# Mutating a minibinder against a nitrogen regulatory protein

The target is a nitrogen regulatory protein from Alphaproteobacteria.

Target sequence: MTIDELLSPEHVSVGVRASGKPMLLEDLARRAGQAFDLDAATVRMALERREALGSTGVGDGIALPHTRLDSVQRPRGILLRLRDALDFDAIDERPVDLVFLLLLPATPKGTQLNALTCVARRMRSPETAAAMRAARDAVALYAIMRSGEPVR

Starting binder: QRIRRQYRRRARRIIQYYLGKLQNYYIQIKDLITLIDFQEQRVRRNPTRRRRRILRRLRQQLRRLLRQFAQVYKSFVSFKKRFYRKFQKQ

This is the structural model for those sequences.
């Protein structure tokens, strides 16, 4: 499974503002509802339920909020770079500025099982994360996430 | 005939229940392994006591999930054995 199978360039944003973790999860759910024709309240509750099991703030300013939904037939992603890093209760206690929402089918088929692994492997590279933070705009951010290589 | 059809329908529901639970545990285990791999990379780059502690806690969580999976799997195998014994006697 590749990044371009789960992320479209129109679902990448920079300069995103949120006042805290609950507002960020609400914003992600609203964006997902609009982007994927989903009920935003259902998405938000599922994300909150998943977060209650343990923060998806994986460290180094990165969060991978994710949840499984019956209404999702294939992995769907939203990538945000926040204007200001915020407290996401990350496991290293550092604020988060790179956020990749991943909505997953409740019953994944074939390579769909690897979607979270694919995203996490791309973002764990310090070189890729640094390039994503330095990207000029959402187009550049998408290109870096898709390829894993810095844009000149 | 009717009794056998009801028995088969109940068995199918129980099998689907076990398969659903096992799949849910498998997905949680796979997601946790992904997060552990992320933390292993962080420890490799900068081995601190805090980063090692985080990795140890996640590995403990993985061991708990693996035990839970094994427990459900054992129950499923026991159910299947009972079901096959009933079928053989008939």
């Amino acid at each position: 499974m590749t990044i371009d199978e789960l992320l479209s360039p129109e679902h990448v944003s920079v300069g995103v503002r949120a006042s805290g973790k609950p507002m960020l999860l609400e914003d992600l759910a609203r964006r997902a509802g609009q982007a994927f024709d989903l009920d935003a309240a259902t998405v938000r509750m599922a994300l909150e339920r998943r977060e209650a099991l343990g923060s998806t703030g994986v460290g180094d300013g990165i969060a991978l909020p994710h949840t499984r939904l019956d209404s999702v037939q294939r992995p769907r992603g939203i990538l945000l770079r926040l204007r200001d890093a915020l407290d996401f209760d990350a496991i290293d206690e550092r604020p988060v500025d790179l956020v990749f929402l991943l909505l997953l089918p409740a019953t994944p088929k074939g390579t769909q099982l690897n979607a979270l692994t694919c995203v996490a492997r791309r973002m764990r590279s310090p070189e890729t994360a640094a390039a994503m933070r330095a990207a000029r705009d959402a187009v550049a951010l998408y290109a870096i996430m898709r390829s894993g290589e810095p844009v000149r | 005939q009717r009794i056998r059809r009801q028995y088969r329908r109940r068995a199918r529901r129980i099998i689907q229940y076990y398969l659903g639970k096992l799949q849910n545990y498998y997905i949680q285990i796979k997601d946790l392994i992904t997060l552990i791999d992320f933390q292993e990379q962080r420890v490799r780059r900068n081995p601190t006591r805090r980063r090692r502690r985080i990795l140890r806690r996640l590995r403990q969580q993985l061991r708990r999930l693996l035990r839970q999976f094994a427990q459900v799997y054992k129950s499923f195998v026991s159910f299947k054995k009972r079901f096959y014994r009933k079928f053989q006697k008939q």

All structures and effects on binding here are computed estimates, untested by experiment.

## Q23N, K30V and L35Q

What are Q23N, K30V and L35Q likely to do to binding? Likely diminish it. All three lie in the binder's first helix. Neither version docks convincingly, so contacts offer no explanation. The starting design remains the parent sequence, the best so far.

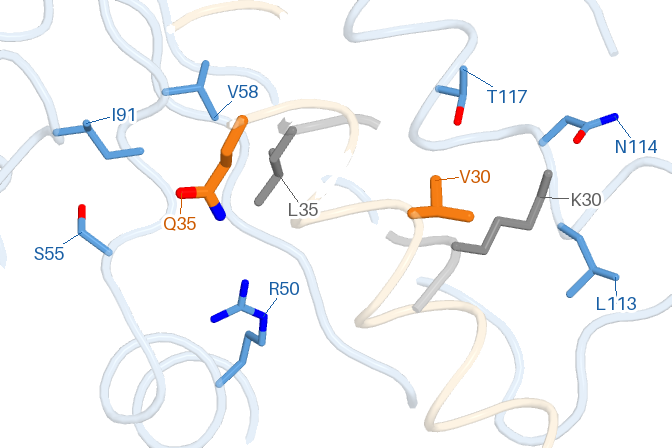
K30V and L35Q with target R50, V58 and L113; close-ups show old side chains in gray, new ones in orange and target residues in blue. Only one of the repeated predictions is pictured each time, with dashes for its possible hydrogen bonds; some don't hold up in repeat predictions, and the text doesn't count them.

## R42K and I54E

Are R42K and I54E, one in each helix, tolerated without loss of predicted affinity? No, it falls. There is still no reliable binding pose to interpret, and both are dropped.

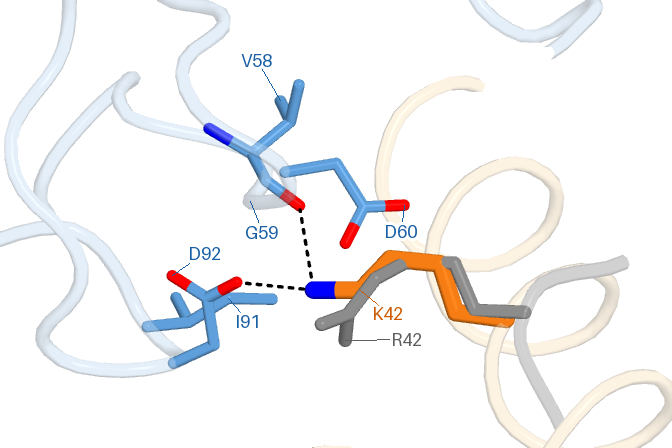
R42K with target D60, I91 and D92.

## D31E

Does the D31E variant outperform the parent sequence in predicted binding? Yes, by a wide margin. A well-defined complex now appears. From the first helix, E31 forms a salt bridge with target R50, hydrogen-bonds to H66, and rests against H66 and L116. The charge is unchanged, so glutamate's extra reach probably matters. D31E carries forward.

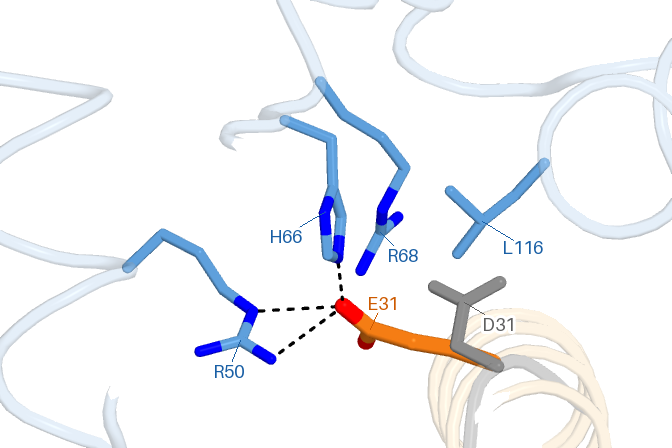
D31E with target R50, H66 and L116.

## D37Q and R42Q

How are D37Q and R42Q likely to affect binding? They likely weaken it greatly, and the model no longer settles on a pose. Binder D37 only grazes target R121 and R124, whereas R42 forms salt bridges with target D60 and D92. Removing that positive charge is the likelier cause, though the pair can't be separated. Neither is kept.

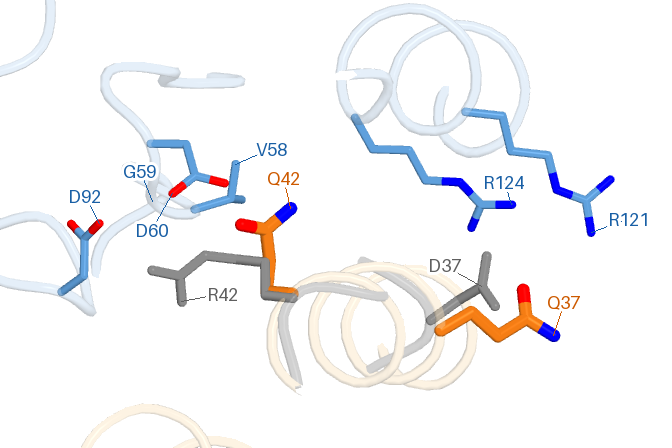
D37Q and R42Q, overlaid on the parent's pose, with target D60, D92, R121 and R124.

## Q61W

Is Q61W tolerated without loss of predicted affinity? No, it declines. Q61, in the second helix, has no lasting target contact, and tryptophan merely brushes target L53. Binder Q39 picks up target I91, but E31 loses R50 and H66. The bulky ring may disturb the fit indirectly, and Q61 stays.

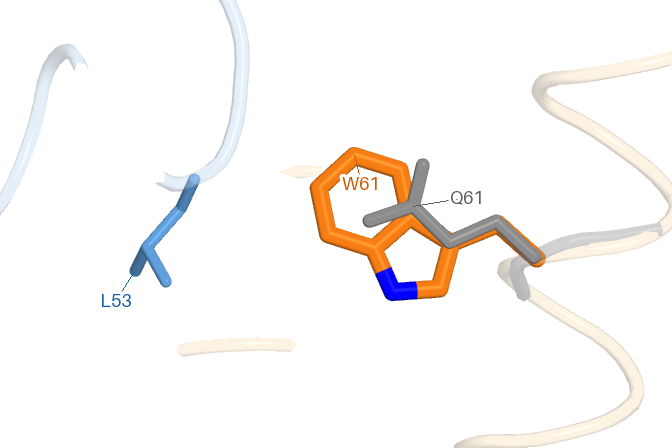
Q61W with target L53.

## T34L

Would T34L beat the parent sequence in modeled binding? No, it does far worse, with no dependable pose. Binder T34 nestles against L116 and T117 in a target helix and hydrogen-bonds to T117. Leucine is larger and has no hydroxyl, so it plausibly crowds the spot while giving up that bond. T34 stays.

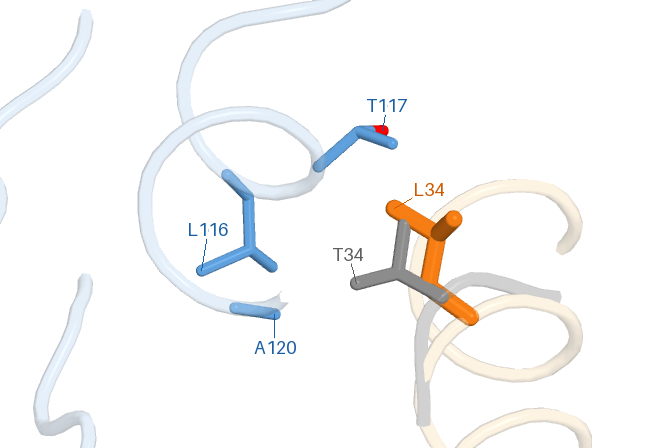
T34L with target L116, T117 and A120.

## I27F and E31M

What should we expect from I27F and E31M? Much weaker predicted binding, and the docking becomes uncertain. Binder I27 fits against target R68 and P108, where a ring may be too bulky. Methionine retains length at 31 but lacks the polar tip that meets target R50 and H66. Either could be responsible, and both are discarded.

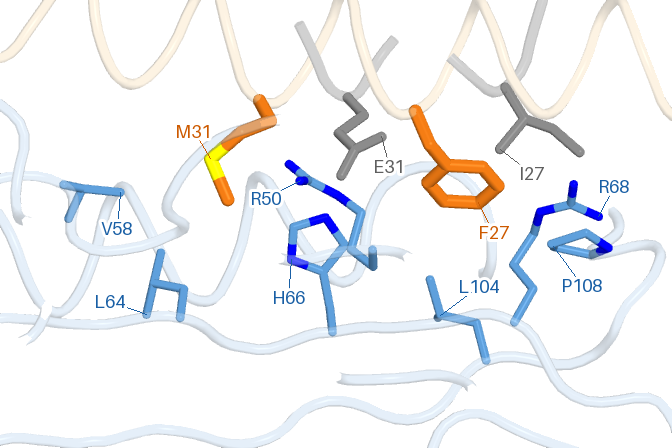
I27F and E31M with target R50, H66, R68 and P108.

## Y26L, K30V and R42D

Does predicted affinity survive Y26L, K30V and R42D? No, it drops sharply, and no clear pose remains. Binder Y26 and K30 both lean on target L113, and K30 hydrogen-bonds to N114. R42D puts a negative charge where target D60 and D92 would be expected to repel it. That is one suspect among three, and none is retained.

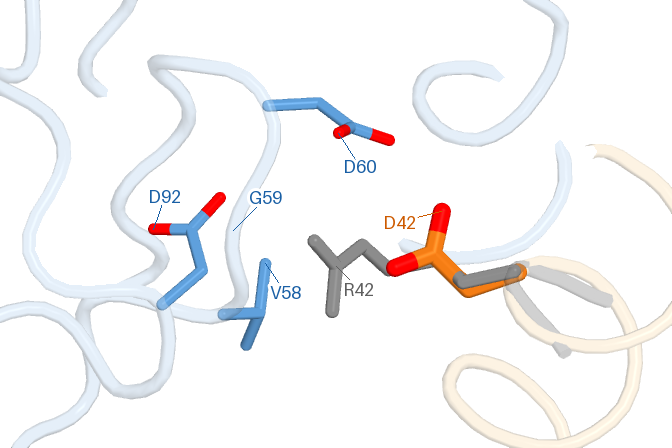
R42D, overlaid on the parent's pose, with target D60 and D92.

## R42K

Does R42K alone improve on the parent sequence in predicted binding? No, it falls far behind and loses its defined pose. Lysine preserves the charge, so charge alone appears insufficient. Arginine's longer reach and broad guanidinium group probably let it engage D60 and D92 together in the target's loops. R42 stays.

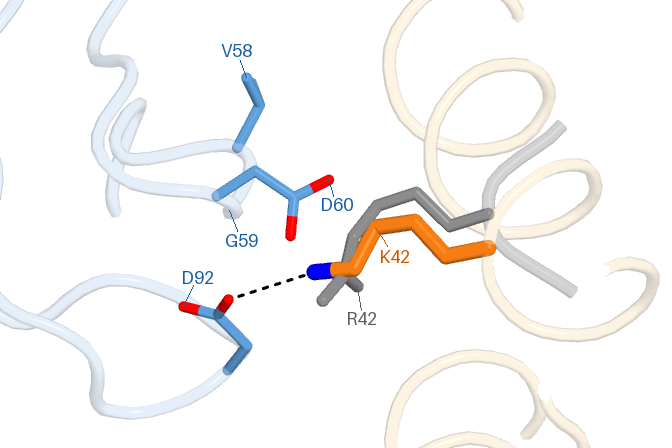
R42K with target D60 and D92.

## L35F and K80L

What are L35F and K80L likely to do to binding? Likely enhance it. Binder L35 only skims target R50 and V58, while F35 packs against T56, V58 and H66, suggesting the ring fills spare room. Binder L58 also gains contact with target I91. Position 80, in the second helix, has no stable contact either way, though K80L could contribute indirectly. Both join the parent sequence.

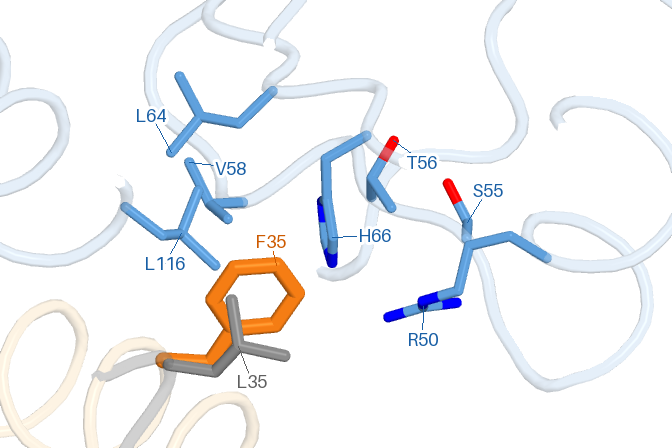
L35F with target T56, V58 and H66.

## Y26G, R51Q and I54L

Are Y26G, R51Q and I54L tolerated without loss of predicted affinity? No, the loss is large, and the complex becomes ill-defined. Glycine removes the ring touching target L113 and tends to destabilize helices. In the second helix, R51Q gives up a salt bridge to target D60, and I54L reshapes a side chain touching target I91. Their shares are unknown, and all are dropped.

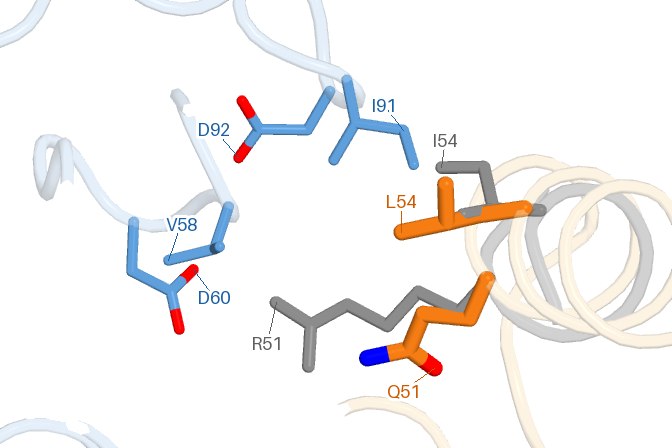
R51Q and I54L, overlaid on the parent's pose, with target D60 and I91.

## F38Y and R42Y

Does the variant with F38Y and R42Y outdo the parent sequence in modeled binding? No, it trails badly. Y38 keeps phenylalanine's contacts with target V58 and R124, adding A120 and a hydrogen bond to the R124 backbone. Y42 hydrogen-bonds to target D60 and touches G59, I91 and D92, but arginine's salt bridges are gone.

Binder Y26 and T34 also lose their packing on target L113, L116 and T117. These losses seem to outweigh the gains, including new links from binder R50 to target D89 and A90. Neither mutation is kept.

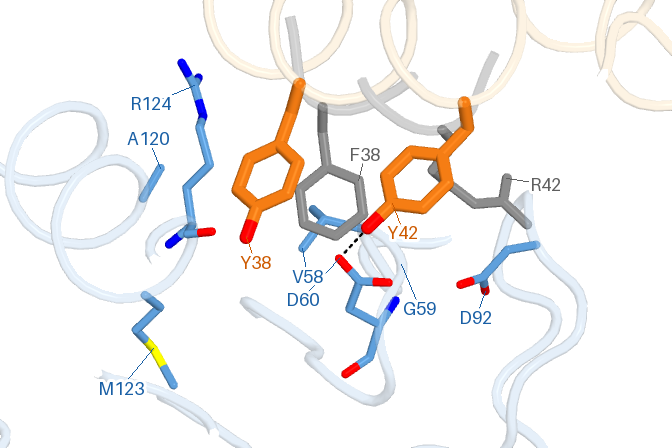
F38Y and R42Y, with the old binder overlaid on the new pose, beside target V58, D60, D92 and R124.

## E31Q, R57K and L58Y

How are E31Q, R57K and L58Y likely to change binding? They likely strengthen it. Q31 still touches target L116 but gives up R50 and H66, so that salt bridge appears dispensable here. In the second helix, Y58 takes over leucine's contact with target I91, while K57 loses arginine's faint one. Binder F35 now also reaches target L64. No single mutation can be credited, and all three carry forward.

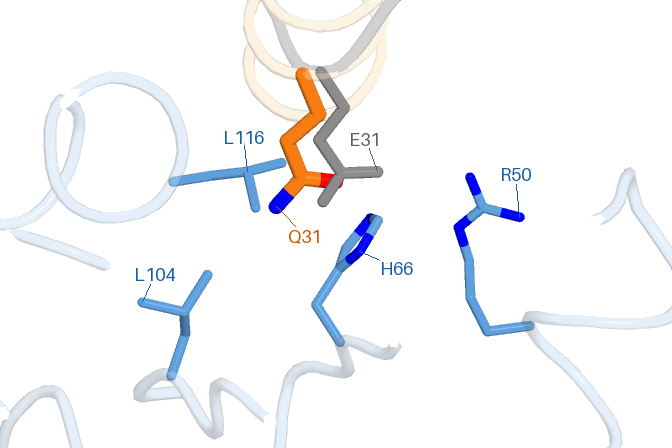
E31Q with target R50, H66 and L116.

## N24E, F35L and Y58V

Does predicted affinity hold up under N24E, F35L and Y58V? No, it falls steeply, leaving no trustworthy pose. Binder N24 hydrogen-bonds to target R68, F35 covers T56, V58, L64 and H66, and Y58 meets I91. Shrinking both rings may loosen the packing, although earlier designs docked with L35. The parent sequence stands.

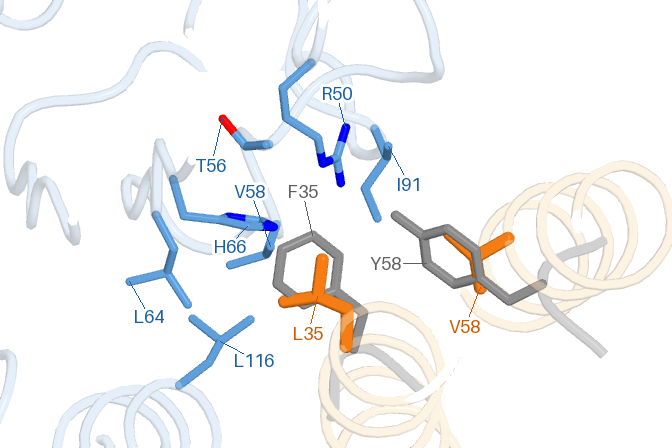
F35L and Y58V with target V58, L64, H66 and I91.

## Q23A, F35Q and F38Y

Do Q23A, F35Q and F38Y together surpass the parent sequence in predicted binding? No, they do much worse, without a settled pose. Binder Q23 hardly reaches target T107, and Y38 has appeared in a docked variant. Suspicion therefore falls on F35Q, which puts a polar amide against greasy target V58 and L64, but it isn't isolated. All three are discarded.

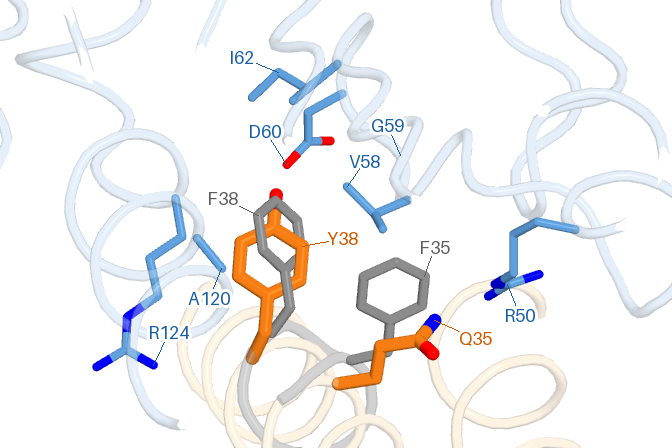
F35Q and F38Y, overlaid on the parent's pose, with target V58, A120 and R124.

## F38W

What is F38W likely to do to binding? Likely little or nothing. Tryptophan keeps phenylalanine's contacts with target V58, A120 and R124 and extends to I62, L64 and M123. The site evidently has room for a larger ring, though the contacts don't explain why it brings no benefit. F38 stays.

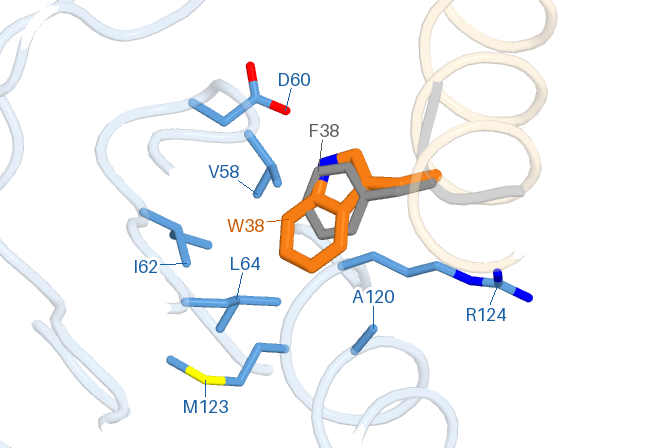
F38W with target V58, I62, L64, A120, M123 and R124.

## Q28F and Q39W

Are Q28F and Q39W tolerated without loss of predicted affinity? No, much of it is lost. Binder Q28 has no regular partner, whereas F28 meets target R50 and G54. W39 lies against target D60, replacing glutamine's hydrogen bond to the V58 backbone.

The binder shifts: despite some new contacts, I27, K30 and T34 lose target P108, L113 and L116, respectively, and binder R50 approaches the like-charged target R94. The rings may be prying the helix out of place. Both are dropped.

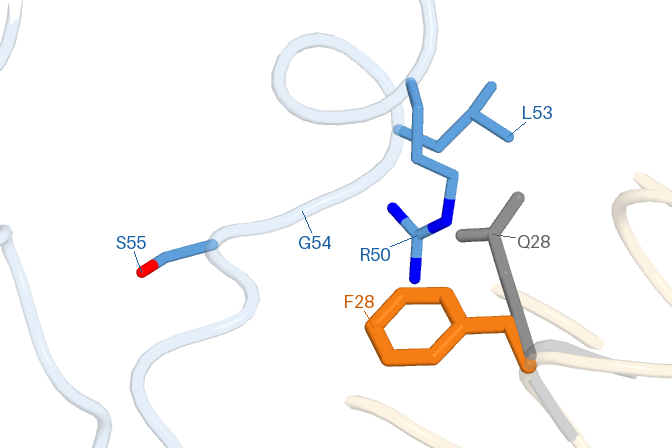
Q28F, with the old binder overlaid on the new pose, beside target R50 and G54.

## I27N

Does I27N outperform the parent sequence in modeled binding? No, it underperforms by a lot. Asparagine still touches target R68 but loses isoleucine's contact with P108. Packing also disappears between binder Y26 and target L113, F35 and L64, and R42 and D60. Isoleucine's nonpolar bulk probably helps seat the whole helix, and it stays.

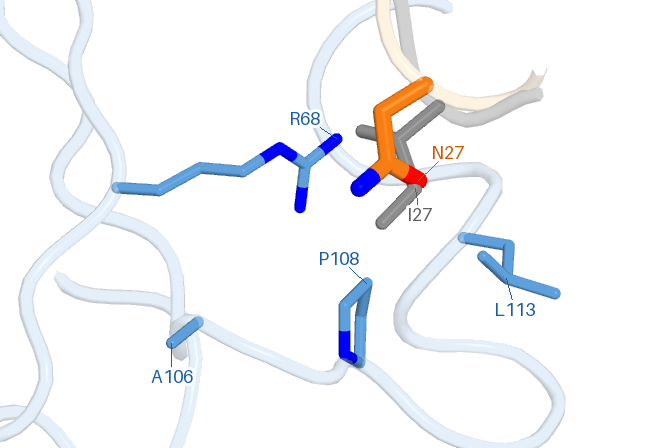
I27N with target R68, P108 and L113.

## The resulting design

The best design comes from the E31Q, R57K and L58Y trial and also carries L35F and K80L. It has a confidently modeled interface and is predicted to bind far better than the start.

Final binder: QRIRRQYRRRARRIIQYYLGKLQNYYIQIKQLITFIDFQEQRVRRNPTRRRRRILRKYRQQLRRLLRQFAQVYKSFVSFLKRFYRKFQKQ

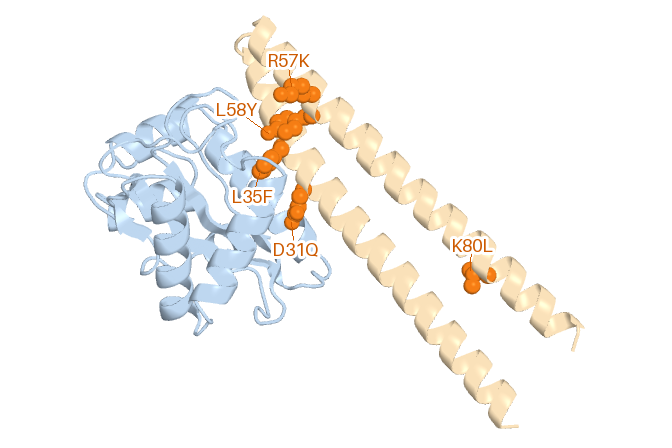
The final complex, with the target in pale blue, the binder in pale orange and side chains that differ from the start as orange spheres.

## What this target wants

The predictions favor a first helix that carries most of the interface. It has isoleucine at 27 against target R68 and P108, and a small, hydrogen-bonding threonine at 34 against L116 and T117. Position 31 suits a long polar side chain, glutamate or glutamine. Phenylalanine at 35, and phenylalanine or tryptophan at 38, cover the nonpolar patch around target V58.

Arginine is favored at 42, facing target D60 and D92, with binder R45 and R51 also pairing with D60. Binder N24, Y26, K30 and Q39 add contacts along the first helix, while I54 and Y58 meet target I91, though none of these was tested alone.

The models argue against aspartate at 31, asparagine at 27, leucine at 34, tryptophan at 61, and even lysine at 42. They also discourage adding rings at 28 and 39 together, where new contacts come at the expense of established ones.